Substitutions in a minibinder against a Bacillota exonuclease domain-containing protein

The site on this target, an exonuclease domain-containing protein from Bacillota, posed a mixed chemical problem. It presented a strand with backbone groups available for hydrogen bonding, a spread of aliphatic and aromatic side chains, and several charges, all to be met by one 76-residue minibinder. Nothing was measured in a laboratory: every structure and every effect described here was computed.

Target sequence: MNYVALDFETANHSRSSICSVGIAVVEDGNVVERGSWLVRPPGLNFHPFFTRIHGIRAEDVMDEPDFKELWASVLKDYLIGKTVLAHNASFDINVLRYTL

Starting binder sequence: NMKTYVMSFRRERSEETGKLFYRIVIEDEDGRSVTFIAASEDTALMILEIFSNLYGIDDPDVLAQPDGFIFEAEAQ

Folding the sequences together gives this model.
Amino acid sequence: MNYVALDFETANHSRSSICSVGIAVVEDGNVVERGSWLVRPPGLNFHPFFTRIHGIRAEDVMDEPDFKELWASVLKDYLIGKTVLAHNASFDINVLRYTL
Amino acid sequence: NMKTYVMSFRRERSEETGKLFYRIVIEDEDGRSVTFIAASEDTALMILEIFSNLYGIDDPDVLAQPDGFIFEAEAQ
């Protein structure tokens, strides 16, 4: 089964507050490529609860692309035409594979 | 020439496992698409919000479906 596994981290409780994206490209059950990127969330608003979980702070991402820039420059090339198994935080990627 | 951005959200049940999942299809301005599969509604809604913001959709047409909905908006 060929797919891309994708994981988001968020800066605060907002659904759009993405501050990190990780991917793994899987072909025939093997990870053939990996990537990860920091993302500048809207307003640079970090809630301490989330920073305690993932360690990312506003100063770590202030000079990074926002999601729109990262999508256009990097992520689109990885994801267009693909099936993407997406999860946030500790949700088990194996559960998503069983669901497909 | 105007382009419509299409984003669909559907709740589905796996025939193999019987478990619920969410399928989100995002179609860009060039008519190419990506399919996201999420096991949680929160992750699915996160994807929808991210791409709504990316496309600048302020007032989309929303078409209700039995197990989800479709957002449509004209390109600026």

In the starting model, the binder's third strand paired its backbone with the target from Gly81 to Ala86, while its first helix lay across target Phe8, Arg15, Ile18, Phe67 and Trp71. Each variant was made from the incumbent, the best design up to that point, and compared with it. All substitutions were in the binder.

For p.Leu20Ala with p.Ser33Ala, predicted binding held steady, and the starting design stayed. Leu20, on the binder's second strand, had only grazed target Thr99, and alanine made no lasting contact. Position 33, on the third strand, kept its hydrogen bond to target Gly81, a backbone interaction that needed no serine hydroxyl.

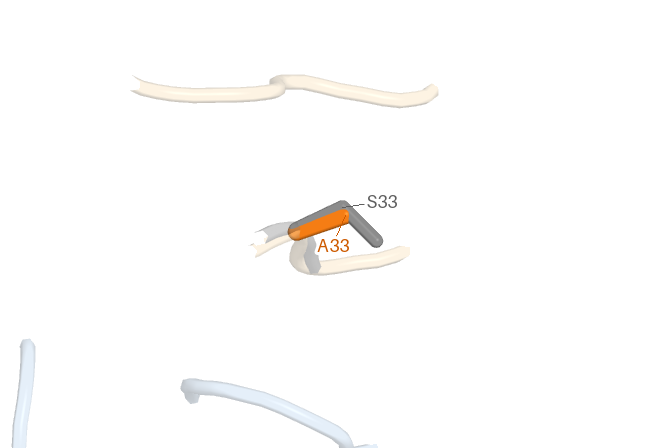
Close-up of p.Ser33Ala, with no target residue near enough to draw; in the close-ups, old side chains are gray, new ones orange and target residues blue. Throughout, dashed lines are the polar contacts of just the one model drawn; a bond that most other predictions lack is treated as absent in the text.

The pair p.Asp28Asn and p.Arg32Phe left the binder neither more nor less potent in the prediction and was not kept. On the second strand, Asn28 gave up the aspartate's salt bridge to target Lys76. On the third, Phe32 removed a positive charge from beside that lysine, kept the contact with target Ile80 and reached Trp71. The losses and gains may have cancelled.

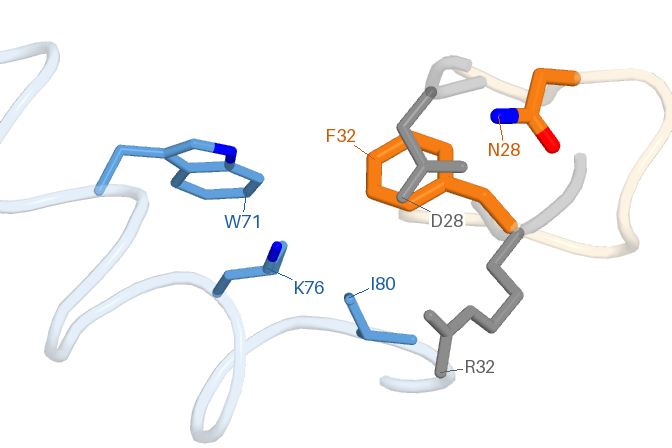
The substitutions p.Arg32Phe and p.Asp28Asn with target Trp71, Lys76 and Ile80.

The affinity computed for p.Phe21Ile with p.Thr35Val roughly equalled that of the incumbent, which remained. Second-strand position 21 lost its contact with target Thr99, while third-strand Val35 made the same backbone hydrogen bonds to target Lys82 and Val84 as threonine had. Both are beta-branched residues well suited to a strand.

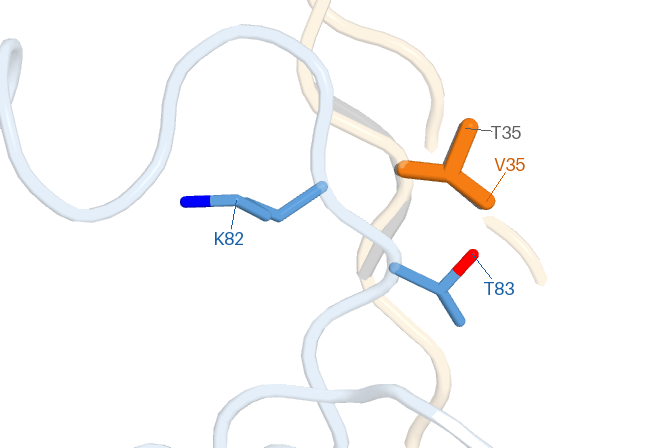
The substitution p.Thr35Val with target Lys82 and Thr83.

For p.Asp42Tyr with p.Met46Asp, both in the first helix, modelled binding was about level, and neither was retained. Asp42 had lacked a stable partner, whereas tyrosine lay against target Arg15 and Phe91 and made a backbone hydrogen bond with the arginine. Asp46 lost methionine's contact with target Thr10 but stayed against Phe8, formed a salt bridge with Arg15 and hydrogen-bonded to Asn88. The cost of stripping water from a carboxylate may have offset these additions.

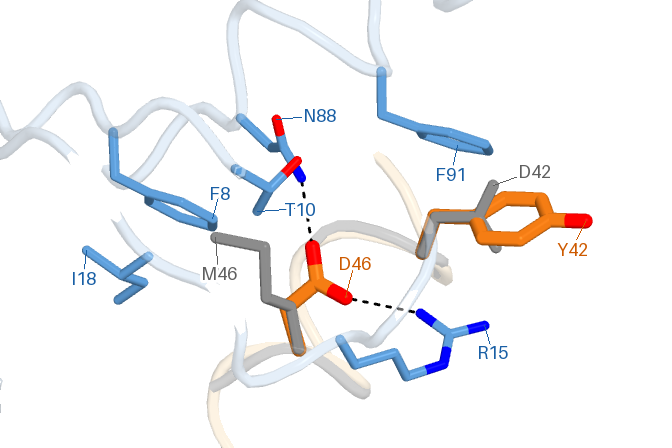
The substitutions p.Met46Asp and p.Asp42Tyr with target Phe8, Thr10, Arg15, Asn88 and Phe91.

Together, p.Ala39Val and p.Ile50Arg were predicted to make the binder less potent, and were dropped. In the loop after the third strand, Val39 touched target Leu96 as alanine had. In the helix, Arg50 kept isoleucine's contacts with target Ile18 and Phe67 and added Ser16, while binder Leu54 lost touch with Phe67. A charge against hydrophobic residues was a plausible cause, although the arginine was not tested alone.

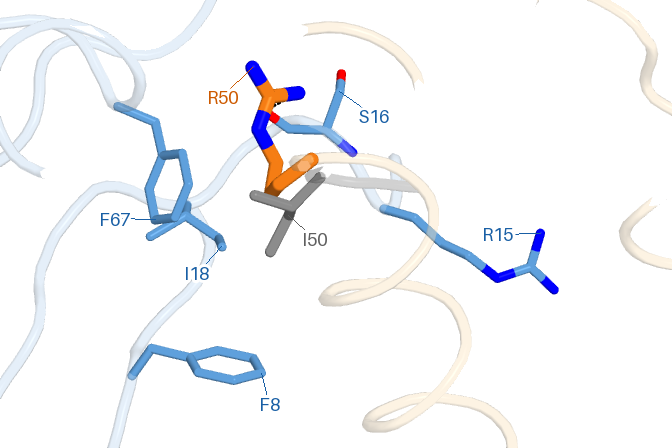
The substitution p.Ile50Arg with target Ser16, Ile18 and Phe67.

The predicted affinity conferred by p.Ala39Pro with p.Ile50Leu exceeded the incumbent's, and both were carried forward. Pro39 exchanged target Leu96 for His87, Asp92 and Val95. Leu50 reached target Ser16 as well as Ile18 and Phe67, as arginine had, but without a charge. Proline may have stiffened the loop, and leucine generally suits a helix better than isoleucine, but their contributions were not separated.

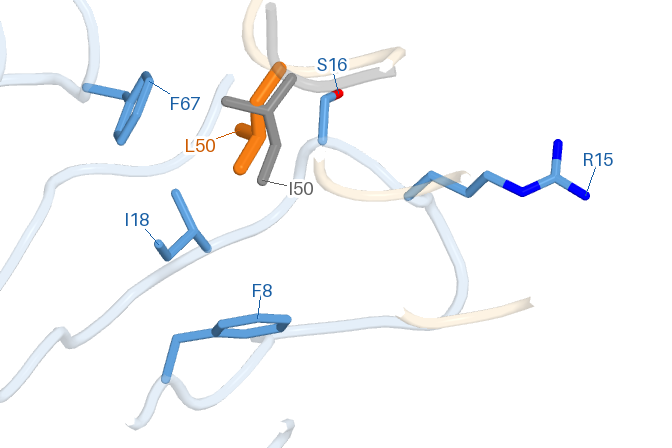
The substitution p.Ile50Leu with target Ser16, Ile18 and Phe67.

For p.Phe36Ala, computed binding was far lower, so phenylalanine stayed. From the third strand its ring had rested on target Leu79 and Val84, whereas alanine scarcely reached Val84. This single substitution suggested that the paired strand needed hydrophobic bulk here in addition to its backbone hydrogen bonds.

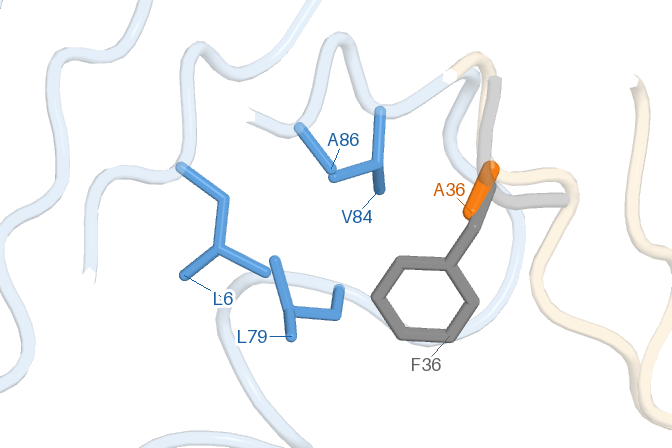
The substitution p.Phe36Ala with target Leu6, Leu79, Val84 and Ala86.

Combining p.Pro39Arg and p.Glu49Asp made no clear difference to expected potency, and the incumbent stood. Arg39 lost all of proline's target contacts, and the shorter Asp49, in the helix, kept target Arg15 but no longer reached Ser16. This tolerance hinted that proline's contacts were dispensable and that Leu50 may have mattered more in the earlier gain.

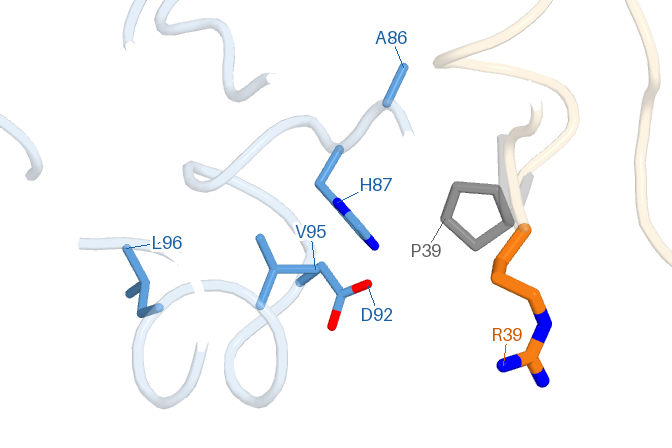
The substitution p.Pro39Arg with target His87, Asp92 and Val95.

The modelled affinity with p.Ser40Ile about matched the incumbent's, and serine was retained. This loop residue had hydrogen-bonded to target Asp92. Isoleucine simply rested against the aspartate, which binder Pro39 no longer touched. The hydrogen bond therefore appeared replaceable.

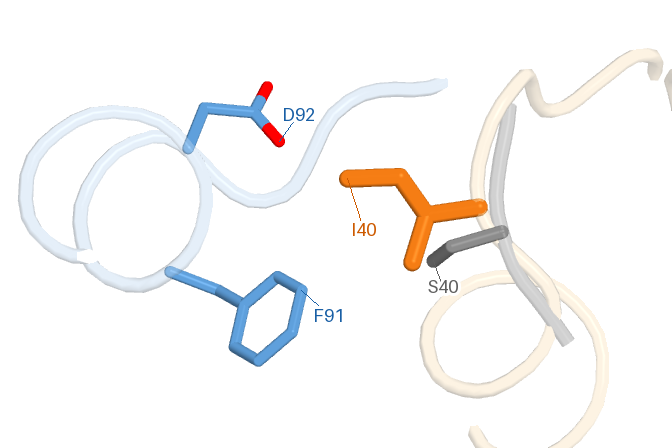
The substitution p.Ser40Ile with target Phe91 and Asp92.

For p.Thr35Tyr with p.Met46Tyr, predicted binding was essentially unchanged, and neither was adopted. Tyr35 preserved the backbone pairing with target Lys82 and Val84, and Tyr46 covered target Phe8, Thr10 and Arg15 as methionine had. Both positions seemed to have room for a ring. Binder Phe36 lost contact with target Leu79 without evident net cost.

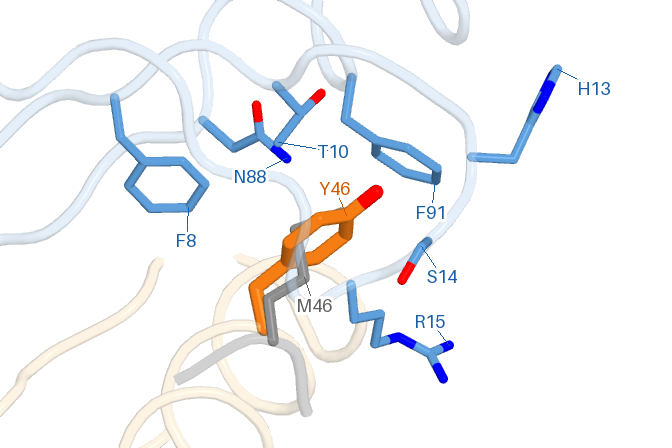
The substitution p.Met46Tyr with target Phe8, Thr10 and Arg15.

The substitution p.Leu54Arg rendered the binder less potent in the model and was discarded. Leu54, in the first helix, had nestled against target Phe67, Lys68 and Trp71, while arginine found no lasting contact. A positive side chain was probably a poor replacement on a largely hydrophobic patch bordered by a lysine.

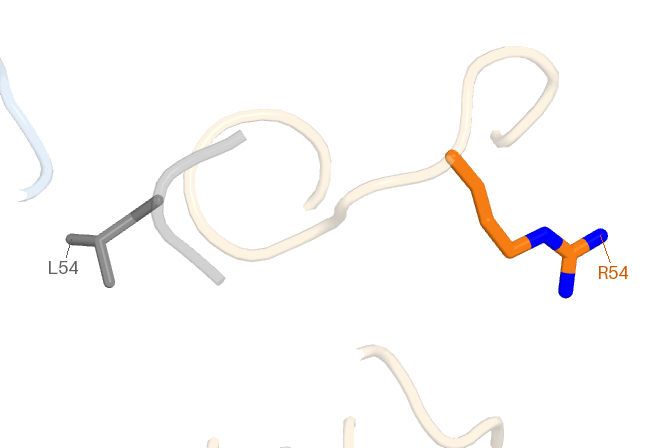
The substitution p.Leu54Arg, with the old binder overlaid on the new pose and no target residue near enough to draw.

The affinity predicted for p.Asp28Leu with p.Phe36Met trailed that of the incumbent, which stayed. Leu28 traded the salt bridge with target Lys76 for contact with Ile80, and Met36 held target Val84 but not Leu79. Since that salt bridge had been lost before without net harm, replacing a rigid ring with a flexible chain was the likelier cause.

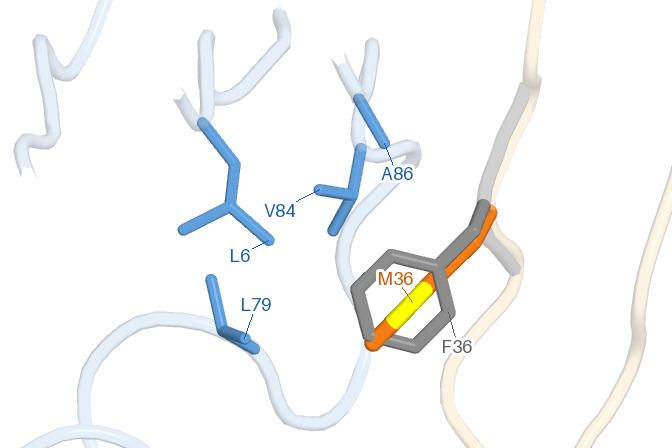
The substitution p.Phe36Met with target Leu6, Leu79, Val84 and Ala86.

For p.Phe36Ile with p.Pro39Lys, expected binding was lower, and both were set aside. Ile36 retained only target Val84, and Lys39 lost proline's contacts with target His87, Asp92 and Val95. The earlier tolerance of arginine at 39 pointed toward position 36, where hydrophobicity without phenylalanine's size and shape seemed insufficient.

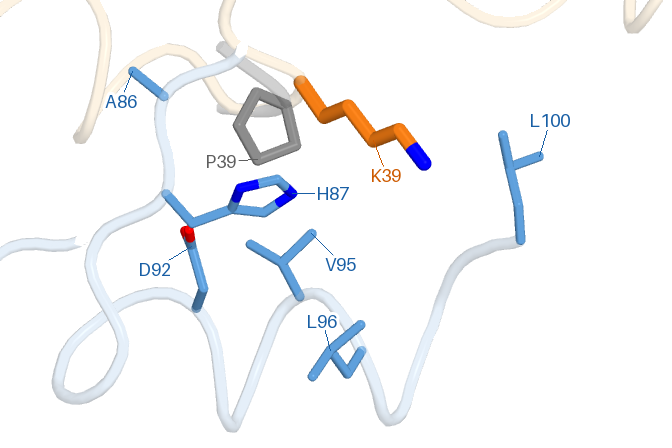
The substitution p.Pro39Lys with target His87, Asp92 and Val95.

Introducing p.Ser33Leu and p.Met46Asp reduced the binder's computed potency, so neither was kept. Leu33 maintained the backbone bond to target Gly81. Asp46 again lost target Thr10 and formed a salt bridge with Arg15, this time without the hydrogen bond to Asn88. That bond, or binder Tyr42, may have compensated for a charge beside target Phe8 in the earlier variant, though a cost from Leu33 could not be excluded.

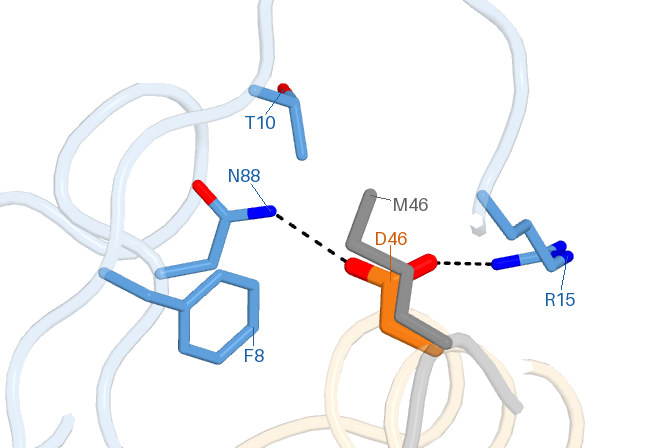
The substitution p.Met46Asp with target Phe8, Thr10, Arg15 and Asn88.

The modelled affinity conferred by p.Ala75Asp surpassed the incumbent's, and this variant took its place. Neither residue at this position in the terminal loop made stable contact with the target. Binder Gln76 gained a backbone hydrogen bond to target Lys76, binder Arg32 was no longer close to that lysine, and binder Met46 reached target Asn88. The benefit was presumably indirect, perhaps helped by the added negative charge.

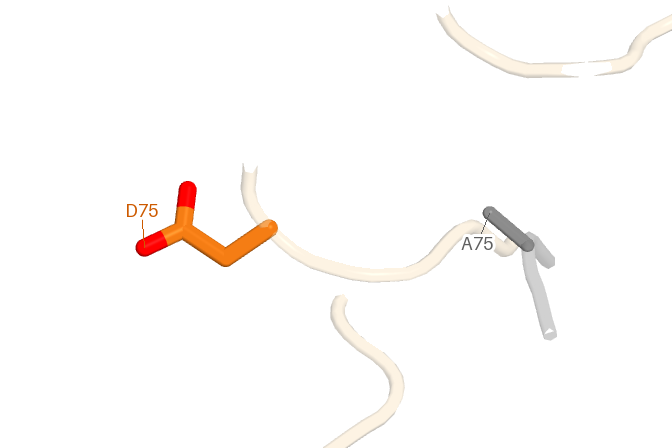
The substitution p.Ala75Asp, with the old binder overlaid on the new pose and no target residue near enough to draw.

For p.Leu45Ile with p.Ile47Gln, both in the first helix, predicted binding was far lower, and the pair was rejected. Position 45 still touched target Arg15. Ile47 had only brushed target Ala86, whereas glutamine pressed against both Phe8 and Ala86. Binder Glu49 gained a salt bridge to target Arg15 but lost its hold on Ser16. A polar amide in nonpolar surroundings may have been costly, as may a new beta-branched residue at 45.

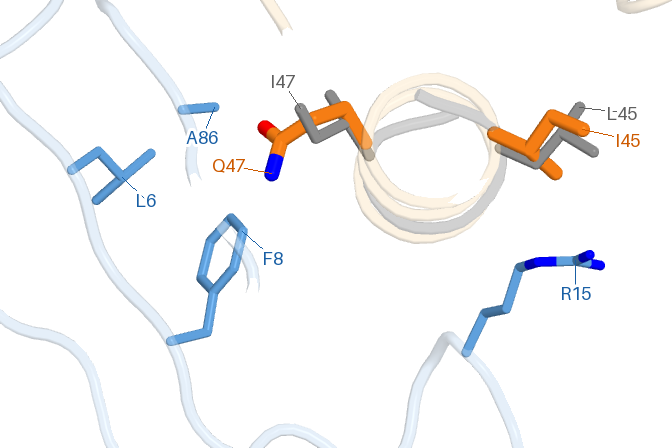
The substitutions p.Ile47Gln and p.Leu45Ile with target Leu6, Phe8, Arg15 and Ala86.

The pair p.Arg32Glu and p.Pro60Glu rendered the binder more potent in the prediction, and both entered the incumbent. Glu32 lay against target Ile80 as arginine had, and position 60, in the second helix, had no stable target contact before or after. Binder Ile47 gained target Phe8, while binder Leu54 lost target Phe67. These contacts did not clearly explain the gain or assign it to either substitution.

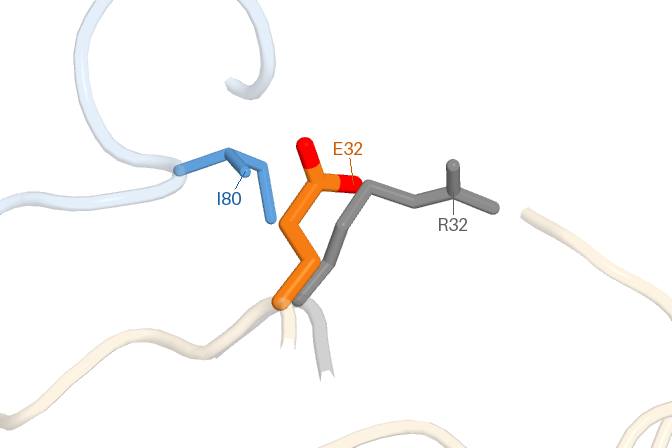
The substitution p.Arg32Glu with target Ile80.

The affinity computed for p.Glu32Leu was on a par with the incumbent's, so glutamate stayed. Both side chains rested on target Ile80, which suggested that a negative charge at 32 was not itself required.

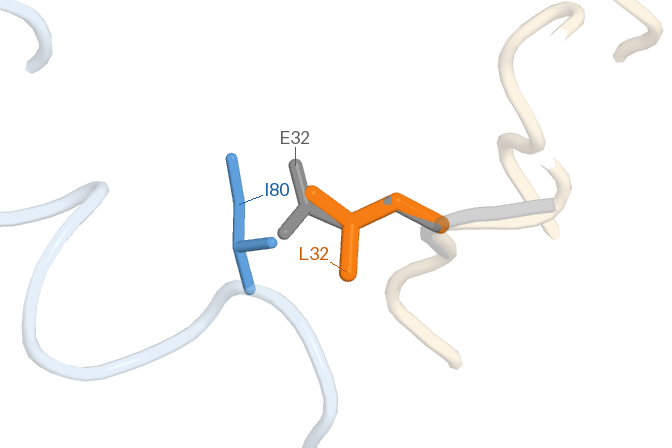
The substitution p.Glu32Leu with target Ile80.

The best design overall carried p.Arg32Glu, p.Ala39Pro, p.Ile50Leu, p.Pro60Glu and p.Ala75Asp. Its predicted binding was far better than that of the starting design, and its interface was modelled with confidence.

Final binder sequence: NMKTYVMSFRRERSEETGKLFYRIVIEDEDGESVTFIAPSEDTALMILELFSNLYGIDDEDVLAQPDGFIFEAEDQ

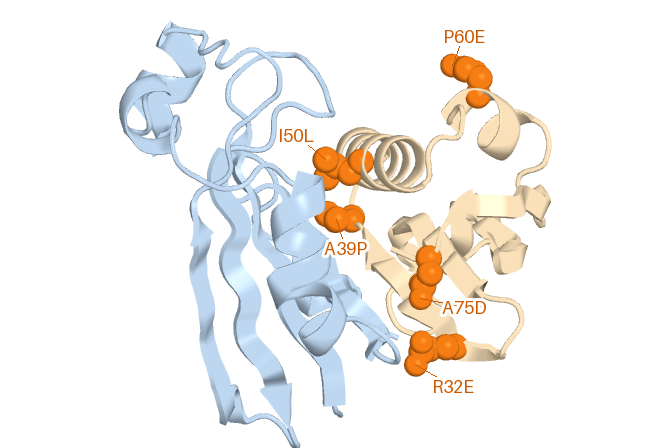
The whole final complex, with the target pale blue, the binder pale orange and side chains that differ from the start as orange spheres.

The predictions favored a binder that paired residues 33 to 37 with the target backbone from Gly81 to Ala86 and supported that strand with hydrophobic packing. The clearest side-chain preference was for phenylalanine at 36, which ended up against target Leu6 and Val84. Alanine there was very costly, and variants carrying methionine or isoleucine also fell behind. Along the helix, the models favored methionine or tyrosine at 46 over target Phe8, Thr10 and Arg15, isoleucine at 47 by target Phe8 and Ala86, leucine at 50 on target Ile18 and Phe67, and leucine at 54 against target Lys68 and Trp71.

Binder positions 32, 35, 39 and 40 accepted varied side chains, and acidic residues outside the contact surface accompanied gains, with Asp75 doing so on its own. The predictions argued against shrinking Phe36 or placing arginine at 54 and, less directly because those substitutions came in pairs, against charged or strongly polar side chains at 46, 47 and 50, even when a new salt bridge came with them.